Changing a nanobody's contacts with the SipL SPOCS domain, one design at a time

The most distinctive residue of this site is an arginine, a positively charged side chain on a helix of the target, close to an aromatic phenylalanine and a tryptophan. The target is the SipL SPOCS domain-containing protein from Kurthia zopfii, and the binder is a nanobody. The structures and the outcomes described here are both computed by a prediction model, not measured, and real binding may differ.

Target sequence: MKVERSSLEIPAHIHTNIELEKEMHIPIGKILKAVTCTFNSEILLIIVPLDKIISLSKCEKLDGDFEIIGDFEVIEEIFNSTSTTKIYLDRSLFFQPEYYVLDWHVRMVRLVLLEEIIQSINFNAWVDFTE

Starting nanobody sequence: QVKLEESGGGLVQAGGSLRLSCAASGSTDSIDSMGWFRQAPGKEREFVADIEDDSGTTYYADSVKGRFTIYRDNYKNTVYLQMNSLKPEDTAVYYCNAFVQSELRLYWGQGTQVTVSS

Predicted starting complex, target first:
């Protein structure tokens, strides 16, 4: 299946998501990111599309101390299920059947089906944190 | 705070049907979604189905789409999983869960065994 092809190299002249979208036809809304947070001092990851932001109003409803640490790349270790870190999938992921996993460090991109994400990530729950 | 009690598991022949039930008690007003995972011996736990409390929106793993249906009763304290066209590969312990987003907490039932004989 062409959609399930392995990693593709990002050409050396491409340096930004805008260039990636224009030259490789990879929309930023199809790129995954991991938002690292703490909740009551426990580290957690929320997997969302890159163009989504965590809603402050939804976070205000949490019964505890919540802090956004930052946005990070979704890397292959998330798919290996070796971590005890709690991982949540945001429900905005359901709007598209496939996403790109982008790794600027090694300059690789891989297309991943939503079903593949659901089956291979050992996630704790679906969440509704984006706007 | 949330307690879940599953029922409806059992032994069934391939092609048969079962309905699982999961009754929630305790602080049920805070539940945002309920769903099912399953685990076969020697395998990782896998997602089966989920239903959002307010919207009623449902989600399914590809392996069960068209065969399984998740739904709630009108008072939203019980979720059901209707399993049709059962296959031996559906054999697993089925775990009900409830997610409370305000706590970022997932509550689990004890599990109910489903065995599909060929």
């Amino acid at each position: 299946m062409k959609v399930e092809r392995s990693s593709l190299e990002i050409p050396a002249h491409i340096h930004t998501n805008i260039e990636l979208e224009k030259e490789m036809h990879i929309p930023i809304g199809k790129i995954l990111k991991a938002v690292t947070c703490t909740f009551n001092s426990e580290i957690l990851l929320i997997i969302v599309p890159l163009d989504k932001i965590i809603s402050l109003s939804k976070c205000e409803k949490l019964d505890g101390d919540f802090e956004i640490i930052g946005d990070f790349e979704v890397i292959e270790e998330i798919f290996n299920s070796t971590s005890t870190t709690k991982i949540y999938l945001d429900r905005s992921l359901f709007f598209q059947p496939e996403y790109y996993v982008l790794d600027w460090h090694v300059r690789m991109v891989r297309l991943v089906l939503l079903e593949e994400i659901i089956q291979s990530i050992n996630f704790n729950a679906w969440v509704d944190f984006t706007e | 705070q949330v307690k879940l009690e599953e029922s409806g598991g059992g032994l069934v022949q391939a092609g048969g049907s079962l309905r699982l039930s999961c009754a929630a008690s305790g602080s049920t007003d805070s539940i945002d979604s309920m769903g099912w995972f399953r685990q076969a011996p020697g395998k990782e736990r896998e997602f089966v189905a989920d239903i959002e409390d307010d919207s009623g929106t449902t989600y399914y793993a590809d392996s069960v789409k068209g065969r399984f249906t998740i739904y709630r009763d009108n008072y939203k304290n019980t979720v059901y999983l209707q399993m049709n066209s059962l296959k031996p590969e559906d054999t697993a312990v089925y775990y009900c869960n409830a997610f409370v987003q305000s706590e970022l907490r997932l509550y689990w039932g004890q599990g109910t065994q489903v065995t599909v004989s060929s």

Residues are numbered sequentially along each chain shown. The arginine is R91, and its aromatic neighbors are F94 and W126. Around them lie a greasy patch (F39, L62, Y88, F129), acidic D63, and a further surface formed by I118 and F123. A change is written as old residue, position, new residue, so Y59M turns the tyrosine at position 59 into a methionine.

In the starting model, S33, D50 and E52 of the binder all engage R91, while the CDR3 loop covers the greasy patch and runs past D63. Each design below alters the current lead, the best design so far, and replaces it only if predicted to be better.

The first design carries two changes, Y59M in CDR2 and L104Q in CDR3. Y59 rests against F94 of the target; L104 sits among F39, L62 and F129, and its backbone hydrogen-bonds to Y88. The complex formed by the target and the binder bearing Y59M and L104Q is likely looser than with the current lead, so the start remains the lead. The whole pose differs: M59 touches R91 and F94, while Q104 lands by I118 and F123 and hydrogen-bonds to the backbone of I118 and I121. A polar side chain probably suits the greasy patch poorly, though the two changes cannot be separated.

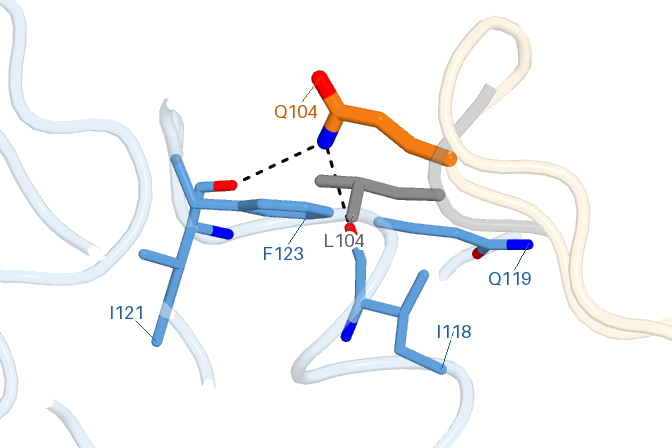
Close-up of L104Q with the old binder laid onto the new pose, near target residues I118, Q119, I121 and F123; the old side chain is gray, the new one orange and the target blue. Only one of the repeated predictions is pictured each time, with dashes for its possible hydrogen bonds; some don't hold up in repeat predictions, and the text doesn't count them.

The next design changes two CDR3 residues, F99R and S102I. F99 nestles against Y88, A125 and V127; S102 shares a backbone-to-backbone hydrogen bond with D63. The affinity of the F99R and S102I variant for the target is predicted to decrease, and the lead is unchanged. I102 keeps the backbone bond, but R99 now sits near R91 and leans on W126. Two positive charges close together probably cost something here.

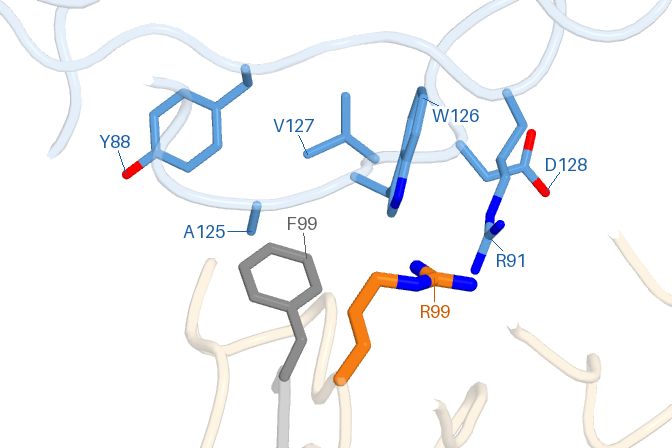
Close-up of F99R beside target residues Y88, R91, A125, W126, V127 and D128.

Q101A is a single change in CDR3. The side chain of Q101 hydrogen-bonds to the backbone of D128 and lies against D128 and F129. The Q101A mutation is predicted to compromise affinity for the target, so Q101 stays in the lead. A101 makes only slight contact with L62, and a new hydrogen bond from R45 to the backbone of F123 does not appear to compensate. Alanine is probably too small to replace what glutamine reaches.

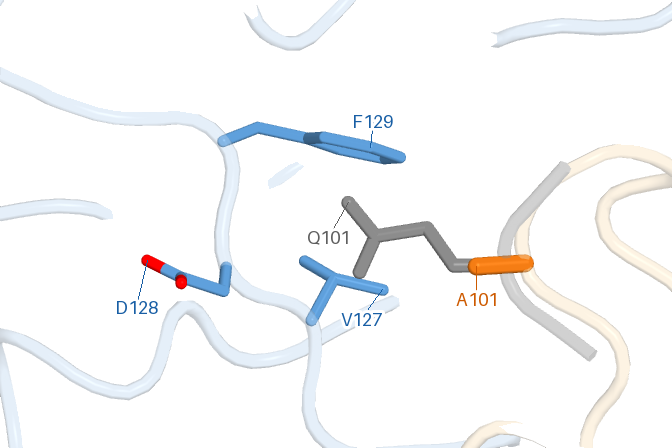
Close-up of Q101A beside target residues V127, D128 and F129.

S102W puts a large aromatic ring at a position where S102 offers D63 a hydrogen bond between backbones. The complex formed by the target and the binder bearing S102W is likely about as tight as with the current lead, which is kept. The backbone bond survives and W102 also covers D63, but the backbone bond from L104 to Y88 disappears. The gain and the loss may roughly cancel.

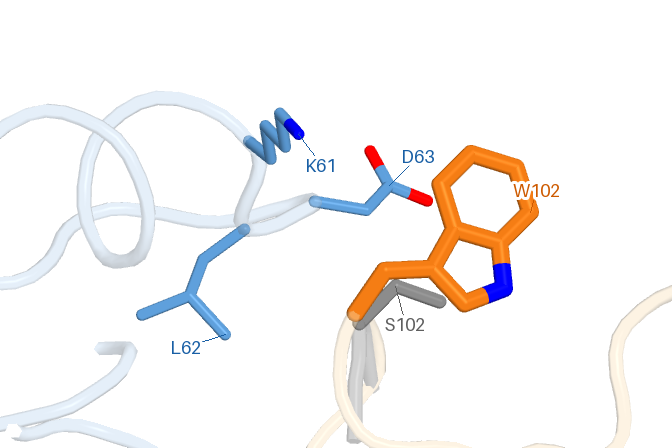
Close-up of S102W beside target residues K61, L62 and D63.

Here S102W returns together with Y59W. As before, Y59 touches F94, and S102 bonds to D63 through its backbone. The Y59W and S102W variant's affinity for the target is predicted to decrease, and the lead stands. W59 reaches both R91 and F94, yet E52 loses its salt bridge with R91 and ends up near the like charge of D128, and the backbone bond from D62 to E115 is lost. Since S102W alone made little difference, the larger ring at 59 is the likelier cause.

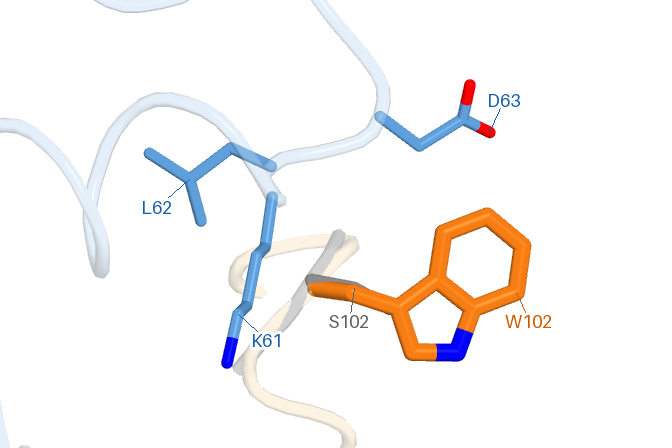
Close-up of S102W, in the design that also carries Y59W, beside target residues K61, L62 and D63.

D50S changes a CDR2 residue that forms a salt bridge with R91 and lies against W126. The D50S mutation is expected to compromise affinity for the target, and D50 is retained in the lead. S50 has only marginal contact with W126, and both the S33 hydrogen bond to R91 and the D62 backbone bond to E115 go too. Serine has no charge to offer R91, which probably explains much of the loss.

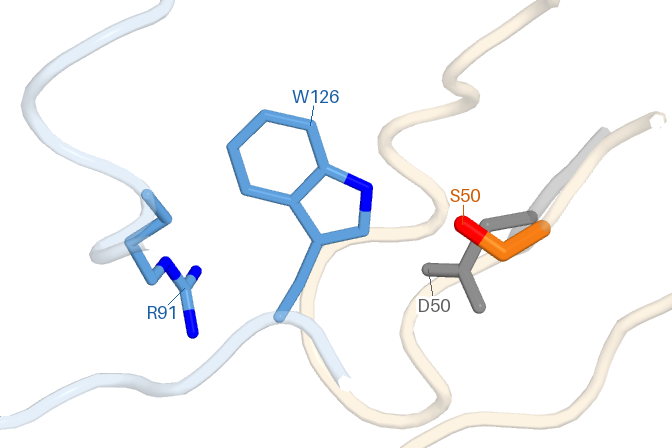
Close-up of D50S beside target residues R91 and W126.

E52V changes another CDR2 residue at R91. E52 lies against that arginine and forms a salt bridge with it. The complex formed by the target and the binder bearing E52V is likely tighter than with the current lead, so E52V becomes part of the lead. V52 still touches R91, without the salt bridge. The contacts do not explain why giving up a charge pair helps; perhaps E52 was partly redundant, because D50 still pairs with R91.

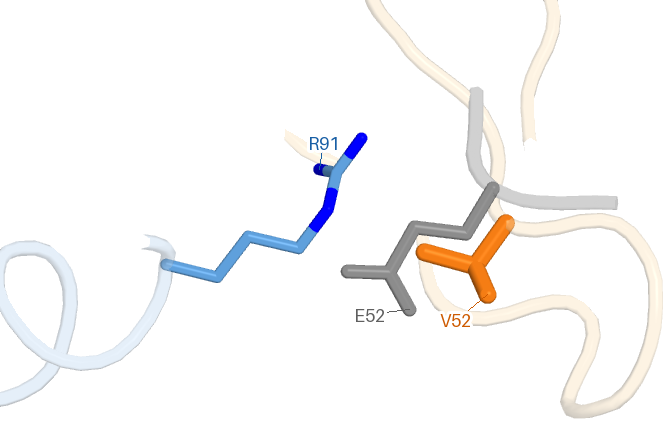
Close-up of E52V beside target residue R91.

The next design adds S33R in CDR1 and L106I in CDR3. S33 hydrogen-bonds to R91, and L106 makes slight contact with N124 and A125. The S33R and L106I variant's affinity for the target is predicted to decrease by a large margin, and neither change is carried forward. I106 touches N124 and A125 more fully, but R33 turns to W126, D50 loses its salt bridge with R91, and L104 loses contact with Y88. A second positive charge near R91 is a plausible culprit.

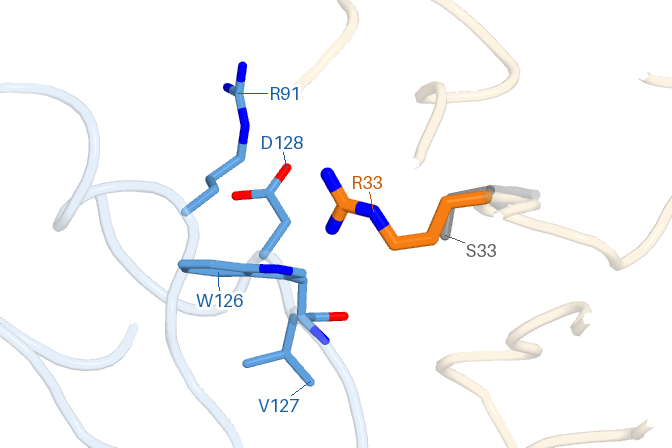
Close-up of S33R beside target residues R91, W126, V127 and D128.

V52Y and Q101T come together in this design. V52 lies against R91, and Q101 bonds to the backbone of D128 while touching D128 and F129. The V52Y and Q101T mutations are predicted to compromise affinity for the target, so V52 and Q101 remain in the lead. Y52 spans R91 and D128, while T101 touches K61 and F129 without the hydrogen bond. The contacts do not show which change is responsible.

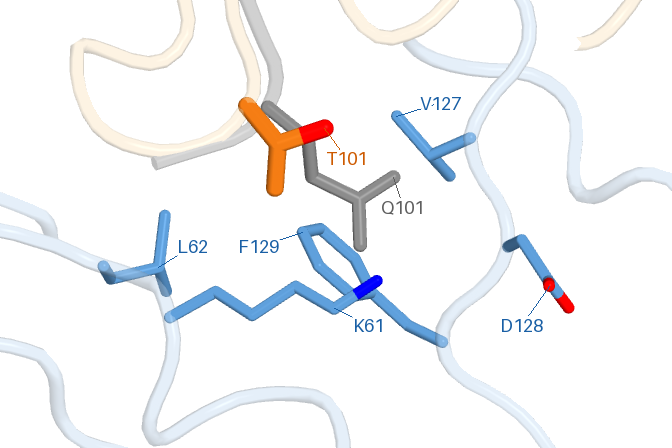
Close-up of Q101T beside target residues K61, L62, V127, D128 and F129.

F99V and E103Y both alter CDR3. F99 fills the space by Y88, A125 and V127; E103 has little more than a passing contact with F39. The complex formed by the target and the binder bearing F99V and E103Y is likely much looser than with the current lead, which is unchanged. Y103 gains a hydrogen bond to D63, and L106 now touches N124, but V99 meets only A125. The smaller side chain probably leaves part of the greasy surface uncovered.

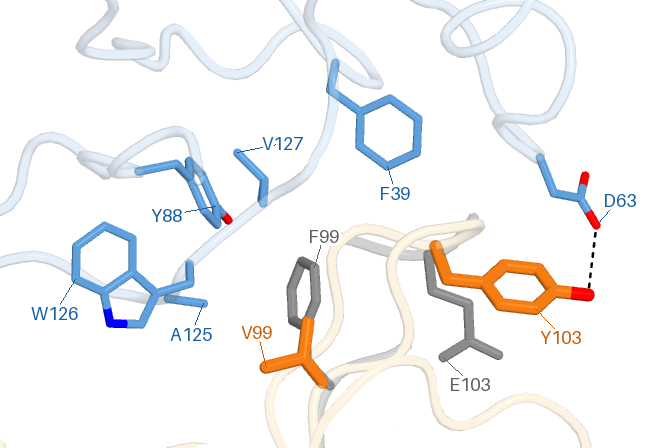
Close-up of F99V and E103Y beside target residues F39, D63, Y88, A125, W126 and V127.

S102R and E103R place two arginines side by side in CDR3. S102 has its backbone bond to D63, and E103 only grazes F39. The S102R and E103R variant's affinity for the target is predicted to increase, and both changes join the lead. R102 keeps the backbone bond, and both arginines form salt bridges with D63, although L104 loses its backbone bond to Y88. Positive charge beside an acidic residue is the likely benefit, with the two contributions unresolved.

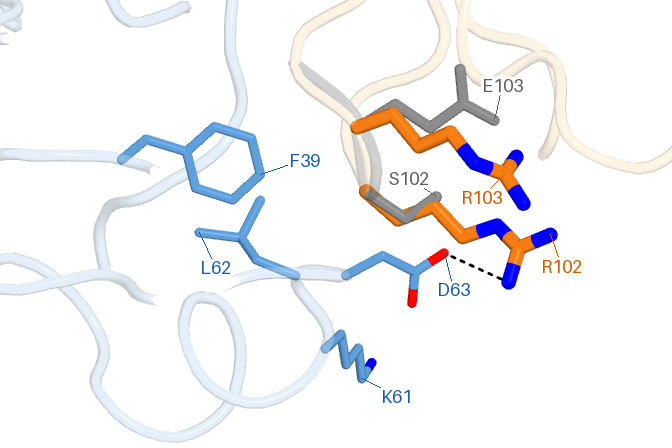
Close-up of S102R and E103R beside target residues F39, K61, L62 and D63.

Q101V and R102I again touch CDR3. Q101 bonds to the backbone of D128 and lies along D128 and F129; R102 now pairs with D63 through both its charge and its backbone. The Q101V and R102I mutations are predicted to spare affinity for the target, with no clear difference, so the lead is kept. V101 touches K61 and F129, and I102 retains only the backbone bond. R103 still has its salt bridge with D63, which may soften the loss.

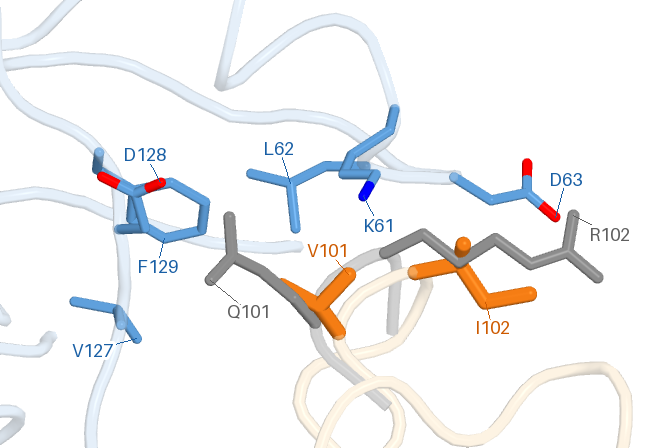
Close-up of Q101V and R102I beside target residues K61, L62, D63, V127, D128 and F129.

S33P and L106F are the changes in this design. S33 hydrogen-bonds to R91, and L106 lightly touches N124 and A125. The complex formed by the target and the binder bearing S33P and L106F is likely far looser than with the current lead, which stays in place. The pose shifts: P33 has no steady contact, F106 meets A125, and D54 replaces D50 as the salt-bridge partner of R91. V52 reaches W126 and Y59 reaches I118, but F37 loses F123 and F47 loses I118. Proline's side chain cannot hydrogen-bond to R91, which may contribute.

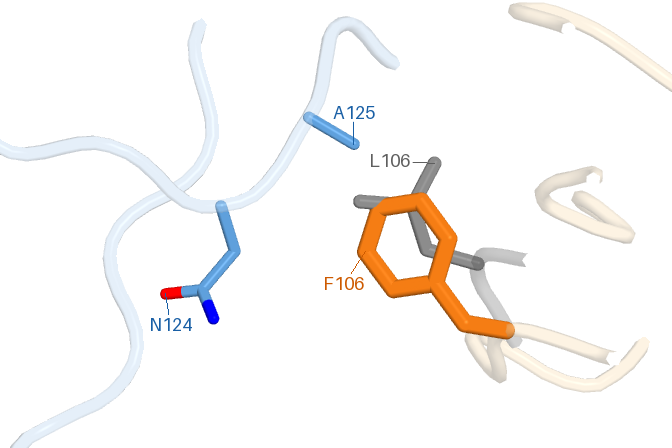
Close-up of L106F beside target residues N124 and A125.

S33H and F99L pair a CDR1 change with a CDR3 change. S33 bonds to R91, and F99 sits against Y88, A125 and V127. The S33H and F99L variant's affinity for the target is predicted to decrease strongly, so the lead does not change. H33 has only faint contact with R91 and W126, and L99 keeps A125 and V127 but not Y88. New contacts, from R45 to the backbone of F123 and from L106 to A125, do not offset this. Losing an aromatic ring at 99 may matter, but the changes are confounded.

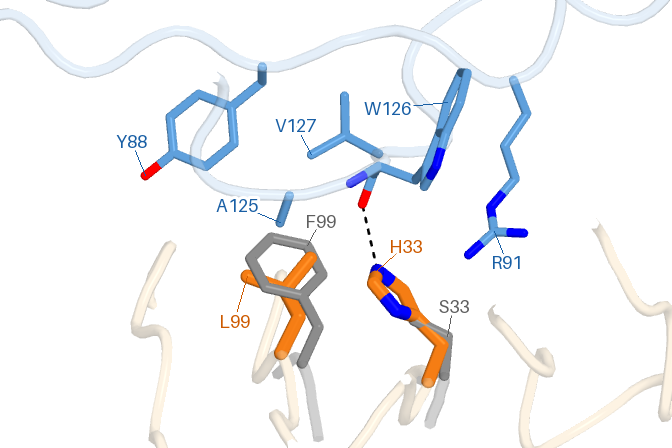
Close-up of F99L and S33H beside target residues Y88, R91, A125, W126 and V127.

Q101E swaps a neutral side chain for an acidic one of similar size. Q101 hydrogen-bonds to the backbone of D128 and touches D128 and F129. The Q101E mutation is predicted to spare affinity for the target, without improving it, so Q101 stays. E101 keeps the hydrogen bond and the contact with F129. The similar size of the two side chains probably explains the small effect.

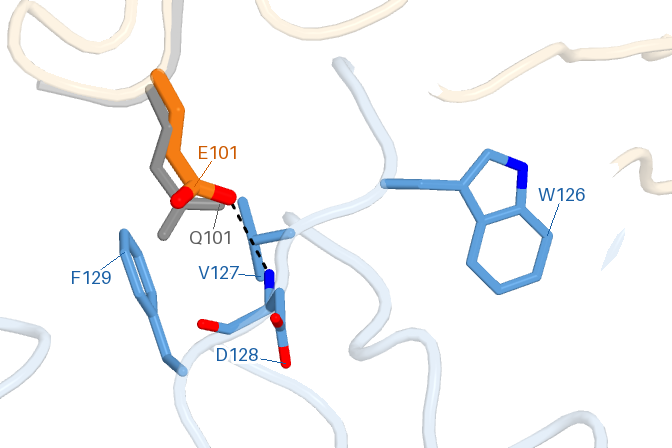
Close-up of Q101E beside target residues W126, V127, D128 and F129.

R103E and L104F are neighbors in CDR3. R103 forms a salt bridge with D63, and L104 is surrounded by F39, L62, Y88 and F129. The complex formed by the target and the binder bearing R103E and L104F is likely looser than with the current lead, and neither change is kept. F104 holds the old contacts and adds L44 and F66, but E103 has only weak contact with F39 and D63. An acidic side chain cannot form a salt bridge with acidic D63, which may outweigh the extra greasy contact.

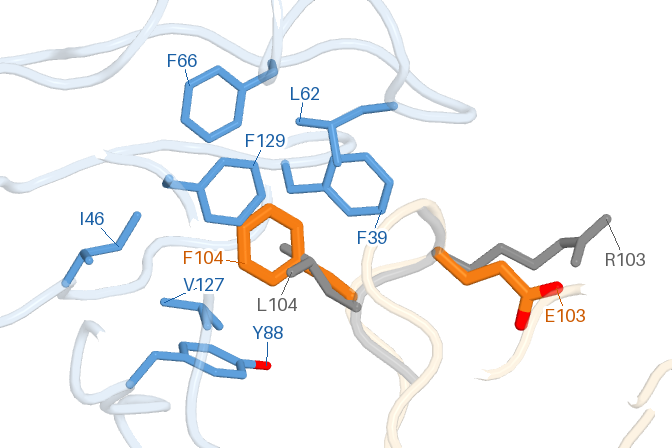
Close-up of L104F and R103E beside target residues F39, I46, L62, F66, Y88, V127 and F129.

Y59N and R105E alter CDR2 and CDR3. Y59 now touches both R91 and F94, while R105 has no steady contact with the target. The Y59N and R105E variant's affinity for the target is predicted to increase, and both changes enter the lead. N59 touches only F94, E105 still has no steady contact, and R103 lies against D63 without its salt bridge. These contacts do not explain the gain, nor show which change produces it.

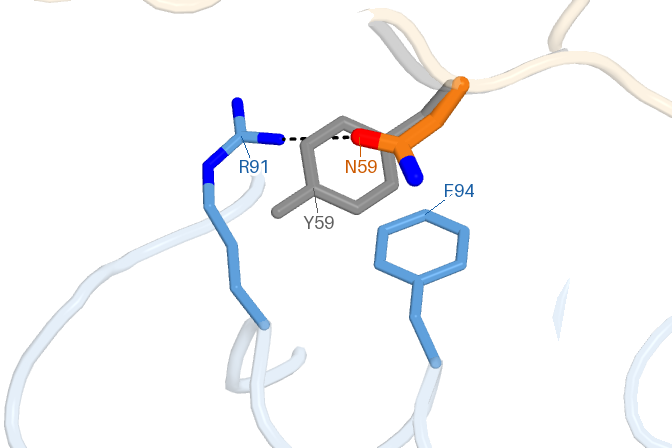
Close-up of Y59N beside target residues R91 and F94.

D50V and L106P are made together. D50 forms the salt bridge with R91, and L106 rests on N124. The D50V and L106P mutations are predicted to compromise affinity for the target severely, so the lead keeps D50 and L106. V50 touches W126 instead, P106 has only a trace of contact with N124, and D54 sits near the like charge of D128. Valine cannot pair with R91's charge, a probable part of the loss.

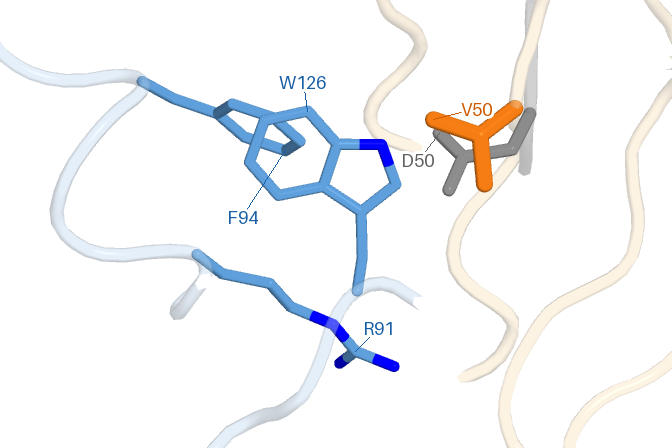
Close-up of D50V beside target residues R91, F94 and W126.

The best design overall is therefore the lead left by Y59N and R105E, which combines E52V, Y59N, S102R, E103R and R105E. It is predicted to bind far better than the start, though whether it binds at all is unknown.

Final nanobody sequence: QVKLEESGGGLVQAGGSLRLSCAASGSTDSIDSMGWFRQAPGKEREFVADIVDDSGTTNYADSVKGRFTIYRDNYKNTVYLQMNSLKPEDTAVYYCNAFVQRRLELYWGQGTQVTVSS

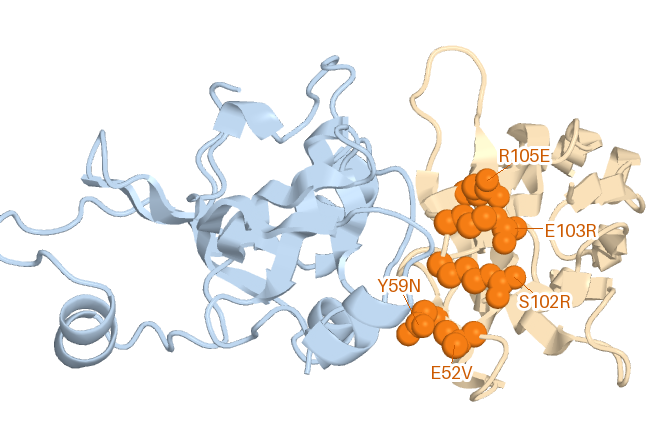
The whole final complex, with the target pale blue, the binder pale orange and the side chains that differ from the start shown as orange spheres.

Taken together, the predictions favor a binder that meets R91 with one well-placed acid, D50: serine there is worse on its own, and valine falls far behind alongside a second change. Small, polar S33 also appears worth keeping, although arginine, proline and histidine were each tried only in pairs. At 52, valine is favored over glutamate, so more charge at R91 is not automatically better. At 59, asparagine appears in the best design, but its own effect is unproven; tryptophan looks unfavorable.

In CDR3, the predictions favor a large aromatic at 99 against Y88, A125 and V127, and leucine at 104 in the greasy patch, though every replacement at these positions came with another change. At 101, glutamine and glutamate, which both reach the backbone of D128, are about equal, and alanine is worse. Valine was tolerated beside R102I, so that hydrogen bond may not be essential. Near D63, arginines at 102 and 103 are favored as a pair, and an acid at 103 is a risk. L106 is best left alone for now, since isoleucine, phenylalanine and proline all appeared in much weaker designs, always with a second change. Above all, the predictions advise against removing D50's charge, and they lean, less certainly, against adding positive charge near R91 or trimming F99.